The target is the RNA polymerase sigma factor 70 region 4 type 2 domain-containing protein from Sphingomonadaceae.

Target sequence: MTPAERIMMRHFLEERGRLYAVIAEKAGVSYALVRTFGRKLQNARLAHISVIPFDGCRLFLNARGVRVKRAVEILDRIERNRAQGPSLSQR

Starting nanobody, numbered sequentially along the chain: QVQLQESGGGLVQAGGSLRLSCAVSGIIFRLYFMYWYRQAPGKQRELVAIIIDDNTQKYADSAKGRFTISRDNTKNTVYLQMDNLKPEDTAVYYCNAHRPPRQYWGQGTQVTVSS

Modelled complex:
């Protein structure tokens, strides 16, 4: 999972479904990258892609996808804490 | 078990109003997009309105300005307020709950608009 994919997964993908255009805008990435990642997630059975009438293309995380999102959040927190280290023992 | 139960249909004169309701059970209602479809005799089923969330509603051109979709997540119910009804609005109206890949349909309620 690339850094951009981790950011999307943590912050911009959701169970209620979000527009590809909104994900691309908020994450600062191309629409094509969102589409490619969405297909990757659907192939991994973590999400479903659907074109909603009168609306647009949306990416819906399923329950498994939500669990992966939470795991990414936890792993990022652990990595941040290790990189900072204990303040008293940095010397 | 998932159940969608439409109500509020009936016979009404042109220019009148009806309010359709669809009570939903067996799903986490707030996660579903709710749709109203209709099917007139001899025609294909057509989408009338969508409510995506509390603040996002979309309408077919034939419904704009006359029909209003709304939802109450505390009652697990979606509504279709139909005003200034015309004979061409005569159809069976179906409620649909959609969260890909899952989709559920109600049995339909008949709306008949006489001239």
């Amino acid at each position: 999972m690339t850094p951009a994919e981790r950011i999307m997964m943590r912050h911009f993908l959701e169970e209620r479904g979000r527009l590809y255009a909104v994900i691309a805008e908020k994450a600062g990435v191309s629409y094509a990258l969102v589409r490619t990642f969405g297909r990757k997630l659907q192939n991994a059975r973590l999400a479903h892609i659907s074109v909603i009438p009168f609306d647009g293309c949306r990416l819906f995380l399923n329950a498994r996808g939500v669990r992966v999102k939470r795991a990414v959040e936890i792993l990022d927190r652990i990595e941040r804490n290790r990189a900072q280290g204990p303040s008293l023992s940095q010397r | 078990q998932v159940q969608l139960q439409e109500s509020g249909g009936g016979l009404v004169q042109a220019g009148g109003s009806l309010r359709l309701s669809c009570a939903v059970s067996g799903i986490i209602f707030r996660l579903y997009f709710m749709y109203w479809y209709r099917q007139a005799p001899g025609k294909q089923r057509e989408l009338v309105a969508i409510i995506i969330d509390d603040n996002t509603q979309k309408y077919a051109d034939s419904a704009k300005g006359r029909f209003t979709i709304s939802r109450d997540n505390t009652k697990n119910t979606v509504y279709l307020q139909m005003d200034n009804l015309k004979p061409e609005d005569t159809a069976v109206y179906y409620c649909n709950a959609h969260r890909p890949p899952r989709q559920y349909w109600g049995q339909g309620t008949q709306v008949t608009v006489s001239s």

Every structure and effect on binding described here is computed, and none is measured in a laboratory.

The first mutant combines F33Y and M34L in the binder's CDR1. Phe33 rests against the target's Ile52, Arg58 and Phe60, while Met34 makes no steady contact. When the pair is modeled, the complex is stabilized, so it becomes the reference, the design on which subsequent mutants build. Tyr33 keeps the packing and adds hydrogen bonds to the target's Arg58 and Gly17 backbone. Its hydroxyl may help, though Leu34 could contribute indirectly.

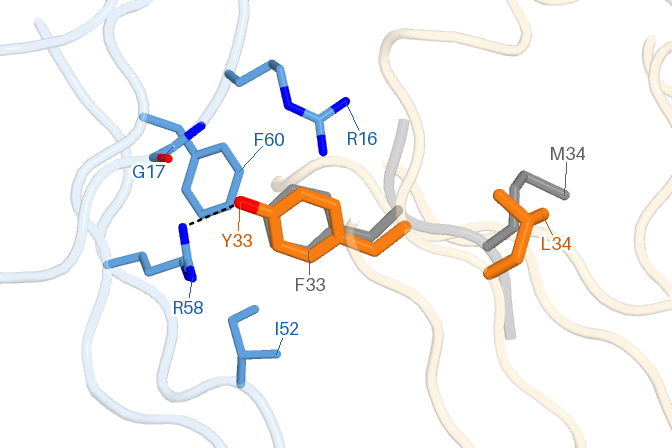
F33Y and M34L near target Arg16, Gly17, Ile52, Arg58 and Phe60, with old side chains gray, new ones orange and target residues blue. Here and below, any dashes link polar atoms that lie close in one sampled model; some don't hold up in repeat predictions, and the text doesn't count them.

T56N in CDR2 and Q103D in CDR3 replace residues with no steady target contact. This form is predicted to perform better than the reference, and both substitutions carry forward. Asn56 only grazes the target's Asp55 and Arg58, and Asp103 makes no lasting contact. The benefit may be indirect, as binder His98 gains a hydrogen bond to target Ser50.

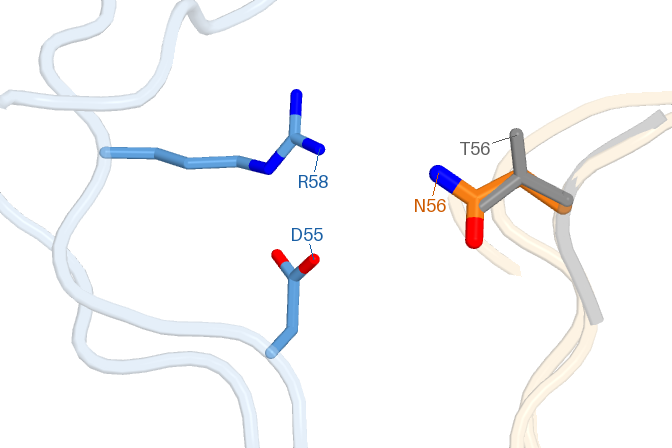
T56N beside target Asp55 and Arg58.

Next come N56R and P100I. Asn56 sits at the interface's edge, while CDR3's Pro100 nestles against the target's strand residues His48, Ser50 and Phe60. The pair severely impairs predicted binding, leaving no reliable pose. Proline restricts the backbone, so removing it may loosen the loop.

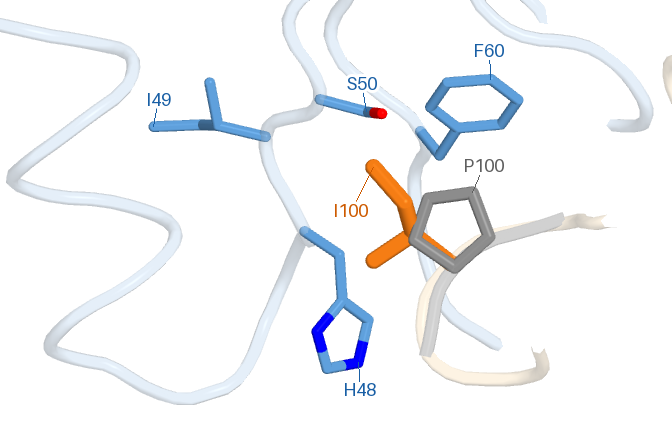
P100I overlaid on the reference pose, with target His48, Ser50 and Phe60.

N56D and P100D put acids at the same two positions. In the model, the complex is greatly destabilized, and the binder again cannot be placed with confidence. A charge probably suits Pro100's partly aromatic surroundings poorly, although Asp56 may share the blame.

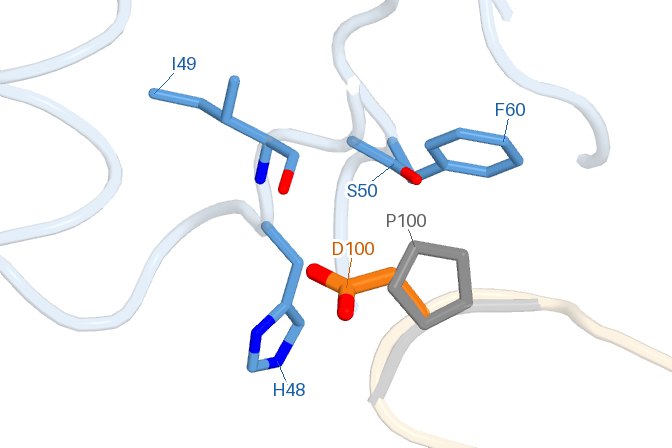
P100D overlaid on the reference pose, with target His48, Ser50 and Phe60.

Y59H alters a CDR2 residue that brushes the target's Phe54, and P101F a CDR3 proline lying against its His48. This form is predicted to perform far worse than the reference. Both new residues keep those partners, but binder Arg30 and Leu31 lose their interactions with target Glu15. A changed CDR3 shape might be shifting the whole binder.

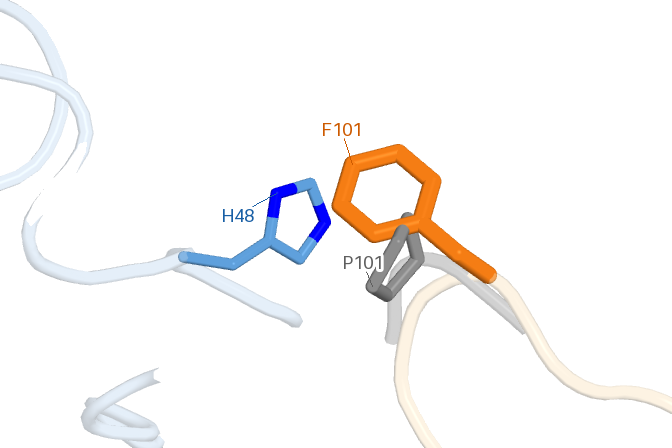
P101F beside target His48.

D53E lengthens a CDR2 residue that just reaches the target's Arg16, while P100V revisits the proline on His48, Ser50 and Phe60. Together they sharply weaken predicted binding. Yet Glu53 forms a salt bridge with Arg16, and Val100 keeps the proline's partners. Binder Tyr33 does lose contact with target Arg16 and Gly17, but proline's rigidity may be the more important loss.

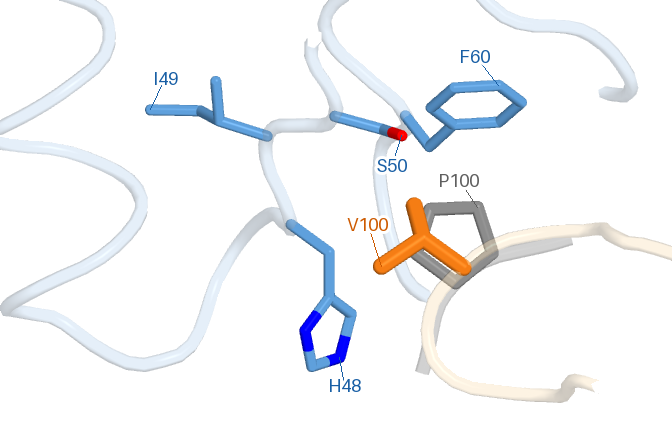
P100V beside target His48, Ser50 and Phe60.

I52L and H98D follow. The binder's Ile52, in CDR2, packs against target Asp55 and Arg58 and makes a backbone hydrogen bond to Arg16, while His98 bonds to target Ser50. The modeled complex is strongly destabilized. Asp98 has no steady contact, Leu52 no longer packs against Arg58, and binder Tyr33 loses its hydrogen bonds. Any of these losses could matter.

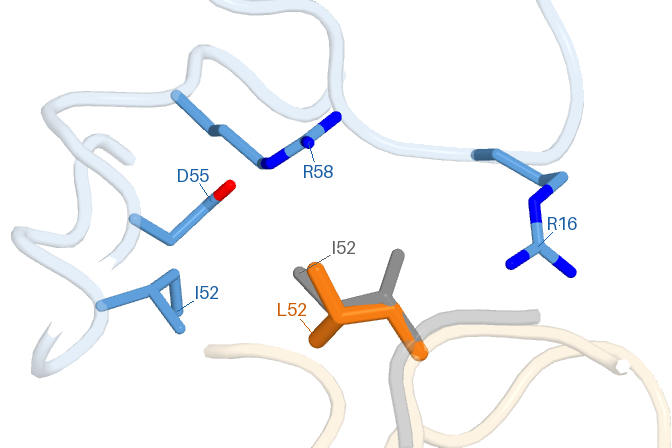
I52L among target Arg16, Ile52, Asp55 and Arg58.

I52L is then paired with Y32H, at a CDR1 residue that skims the target's Arg16. This form is predicted to outperform the reference and takes its place. His32 has no steady contact and Leu52 touches only lightly, but binder Leu31 and Asp53 now pack against Arg16, which may explain the gain. The result also points to H98D as the previous mutant's likelier problem.

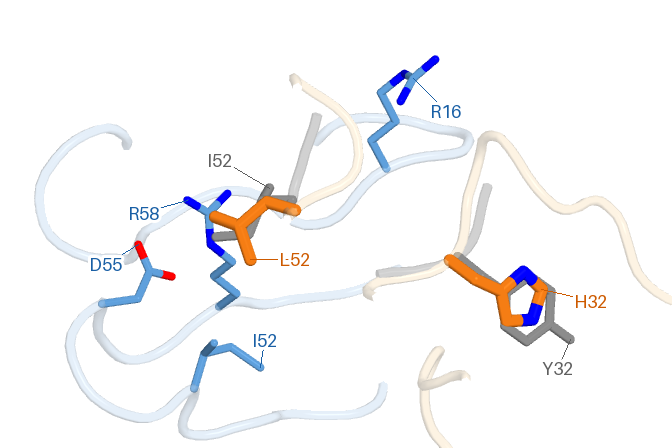
I52L and Y32H, with target Arg16, Ile52, Asp55 and Arg58.

D53Y and K58W bring aromatic rings into CDR2. Asp53 now has a salt bridge to the target's Arg16, and Lys58 lies along its Phe54 and Asp55. The substitutions badly impair predicted binding, and no dependable pose emerges. Each removes a charge that complements its target neighbor and adds bulk, both plausible costs.

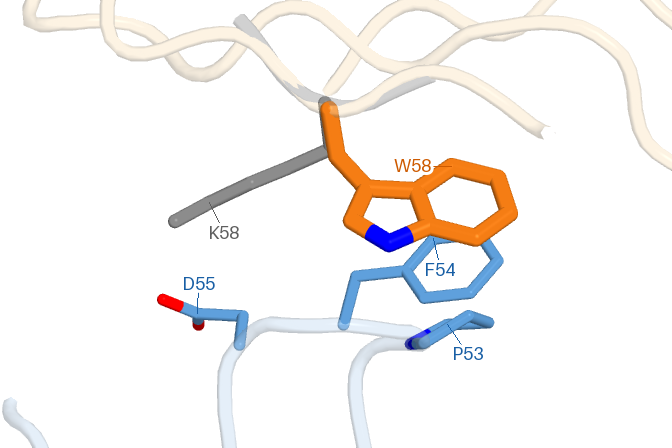
K58W overlaid on the reference pose, with target Pro53, Phe54 and Asp55.

K58Y changes that lysine again, alongside L52E, where the leucine grazes target Ile52, Asp55 and Arg58. Modeling gives a much less stable complex with no settled pose. Adding an acid and removing a base near the target's Asp55 probably makes the local electrostatics unfavorable.

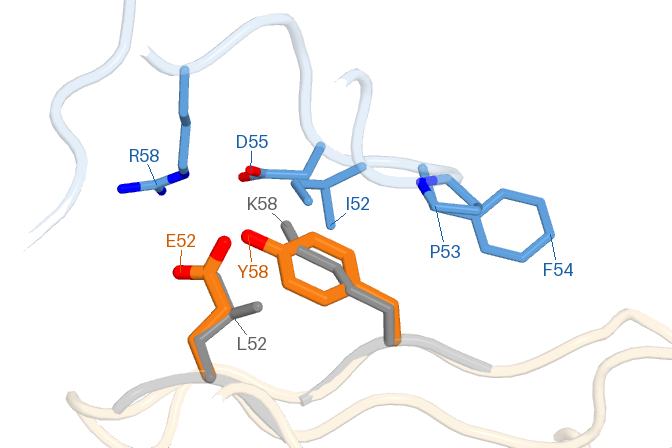
K58Y and L52E overlaid on the reference pose, with target Ile52, Phe54, Asp55 and Arg58.

Y33Q removes the ring covering target Ile52, Arg58 and Phe60, while L52Y enlarges the lightly engaged leucine. The predicted performance is far below the reference. Tyr52 gains a hydrogen bond to target Asp55, but Gln33 hardly reaches the ring's former partners. One polar contact seems a poor exchange for broad aromatic packing.

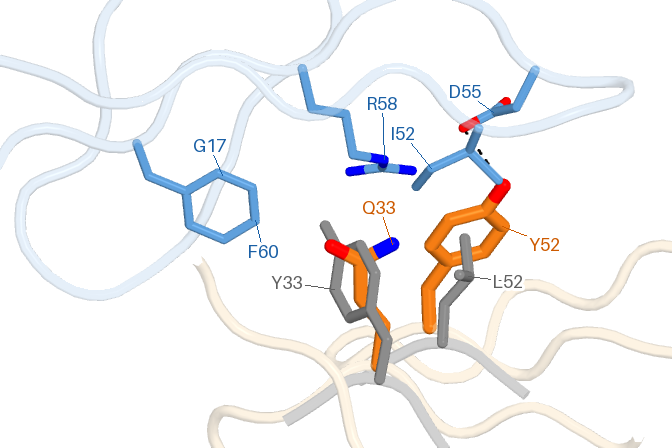
Y33Q and L52Y near target Ile52, Asp55, Arg58 and Phe60.

L31F changes a CDR1 residue packed against the target's Glu15 and Arg16, and P100N replaces the proline on its His48 and Phe60. Predicted binding drops steeply, and the binder's position becomes uncertain. Phe31 may crowd the target loop, but losing Pro100 is the feature shared with earlier large drops.

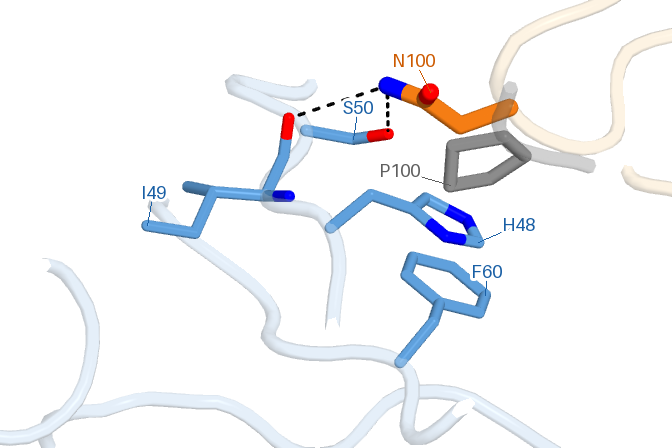
P100N with target His48, Ser50 and Phe60.

Y35I and P101W come next. CDR1's Tyr35 lightly touches target Ile52 and Pro53, and Pro101 rests on target His48. In the model, the complex is heavily destabilized. Trp101 reaches Phe60 as well as His48, but Ile35 loses contact, as do binder Ile50 with target Pro53 and binder His98 with target Ser50. The new shapes apparently disturb the neighboring fit.

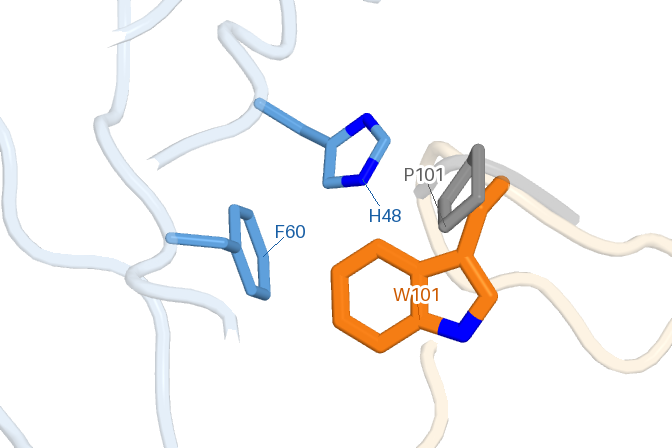
P101W beside target His48 and Phe60.

H32Y and Y33F restore the starting residues at two positions. His32 has no steady partner, while Tyr33 covers target Ile52, Arg58 and Phe60. This form is predicted to perform on a par with the reference, which is retained. Tyr32 stays out of contact and Phe33 keeps the same packing, suggesting that the ring now matters more than the hydroxyl.

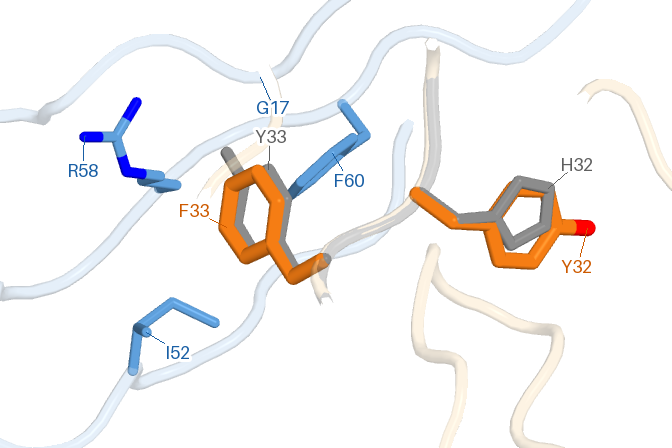
Y33F and H32Y, with target Gly17, Ile52, Arg58 and Phe60.

K58L and P100L put leucines in place of the lysine on target Phe54 and Asp55 and the proline on target His48 and Phe60. They greatly reduce predicted binding and leave no trustworthy pose. Hydrophobicity alone seems unable to replace the lysine's charge or the proline's constraint.

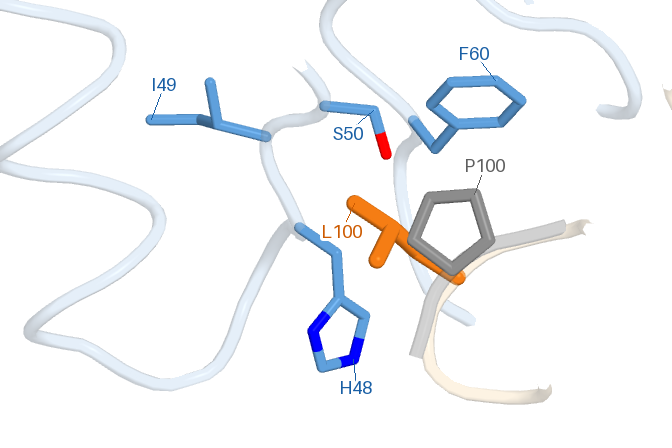
P100L overlaid on the reference pose, with target His48, Ser50 and Phe60.

Y35I returns with L52I, changing light contacts with target Ile52 and Pro53, and with target Ile52, Asp55 and Arg58, respectively. The computed complex is much less stable. Binder Ile52 recovers its earlier contacts, but Ile35 only grazes target Ile52, and binder Ile50 again leaves target Pro53. Since both Y35I mutants lose that packing, Tyr35 may support it.

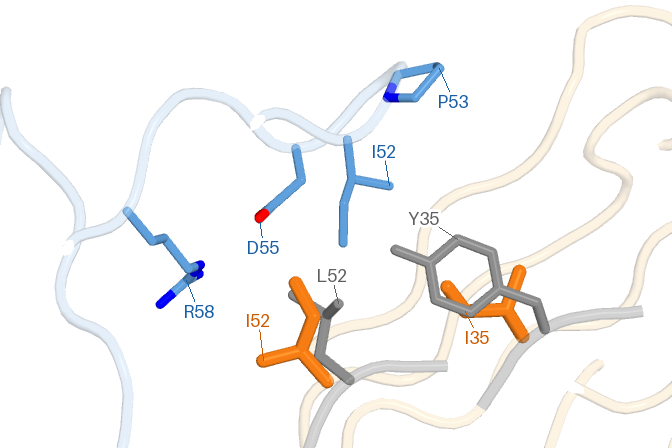
L52I and Y35I near target Ile52, Pro53, Asp55 and Arg58.

Y33F is now combined with D53E, altering the ring on target Ile52, Arg58 and Phe60 and the acid paired with target Arg16. This form is predicted to perform worse than the reference. Phe33 keeps its packing, whereas Glu53 touches Arg16 without the salt bridge. Phe33 was tolerated earlier, so the longer acid is the likelier cause.

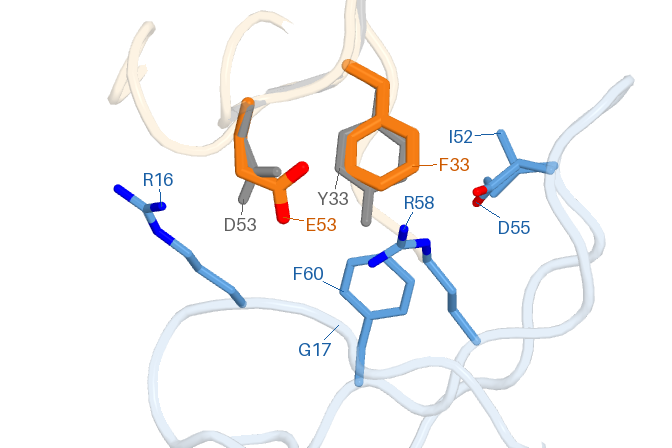
Y33F and D53E near target Arg16, Ile52, Arg58 and Phe60.

Y33T shrinks that same ring to a small side chain, and I50Y enlarges a CDR2 residue resting on target Pro53. The pair sharply impairs predicted binding. Tyr50 packs against target Ile52 and bonds to the Pro53 backbone, but Thr33 keeps only a faint contact, and binder Lys58 leaves target Phe54 and Asp55. The new ring apparently cannot compensate for these losses.

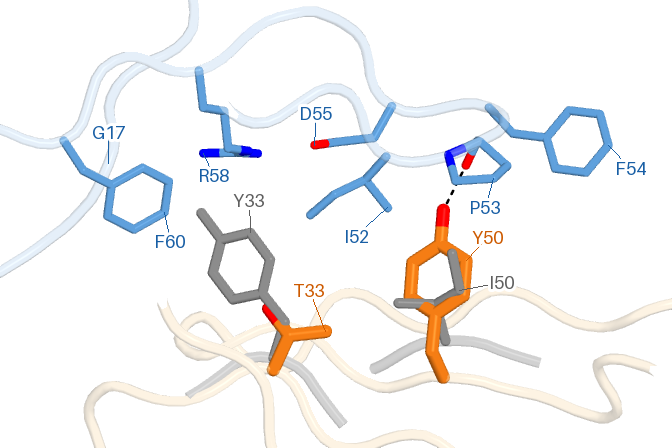
I50Y and Y33T near target Ile52, Pro53, Phe54, Arg58 and Phe60.

D53S and D103N neutralize two acids, one paired with target Arg16 and one without steady contact. When they are modeled, the complex is destabilized. Asn103 remains out of contact, and Ser53 still touches Arg16 but cannot form a salt bridge. Binder Arg30 also loses its bridge to target Glu15, so weaker charge pairing is a plausible cause.

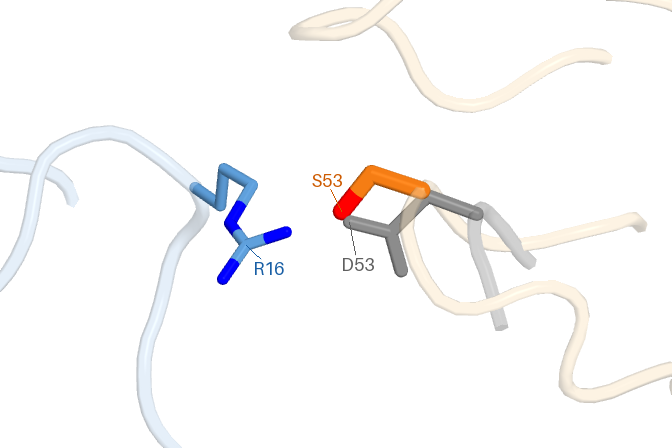
D53S beside target Arg16.

The best design is therefore the reference established by Y32H and I52L, which also carries F33Y, M34L, T56N and Q103D. It has a confidently modeled interface and is predicted to bind far better than the starting nanobody.

Final sequence: QVQLQESGGGLVQAGGSLRLSCAVSGIIFRLHYLYWYRQAPGKQRELVAIILDDNNQKYADSAKGRFTISRDNTKNTVYLQMDNLKPEDTAVYYCNAHRPPRDYWGQGTQVTVSS

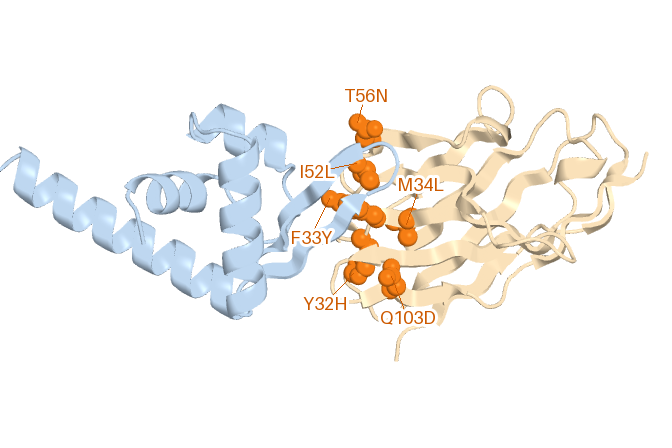
The final complex, with the target pale blue, the binder pale orange and side chains that differ from the start as orange spheres.

For this target, the predictions favor an aromatic ring, tyrosine or phenylalanine, at binder position 33, covering target Ile52, Arg58 and Phe60. In CDR3, they favor prolines at 100 and 101 against target His48 and Phe60, with His98 bonding to Ser50 and Arg99 contacting Phe60 and the Glu15 backbone. The target's Glu15–Arg16 loop suits complementary charges from binder Arg30 and Asp53, with Leu31 packed alongside. Its Pro53–Asp55 loop suits the binder's hydrophobic Leu47 and Ile50 and long, positive Lys58, with Tyr35 nearby.

Because substitutions came in pairs, individual effects remain inferences. Still, the predictions argue against replacing either proline, removing the ring at 33 or 35, or changing Asp53 or Lys58. Extra bulk or a new hydrogen bond does not appear to make up for disturbing these positions.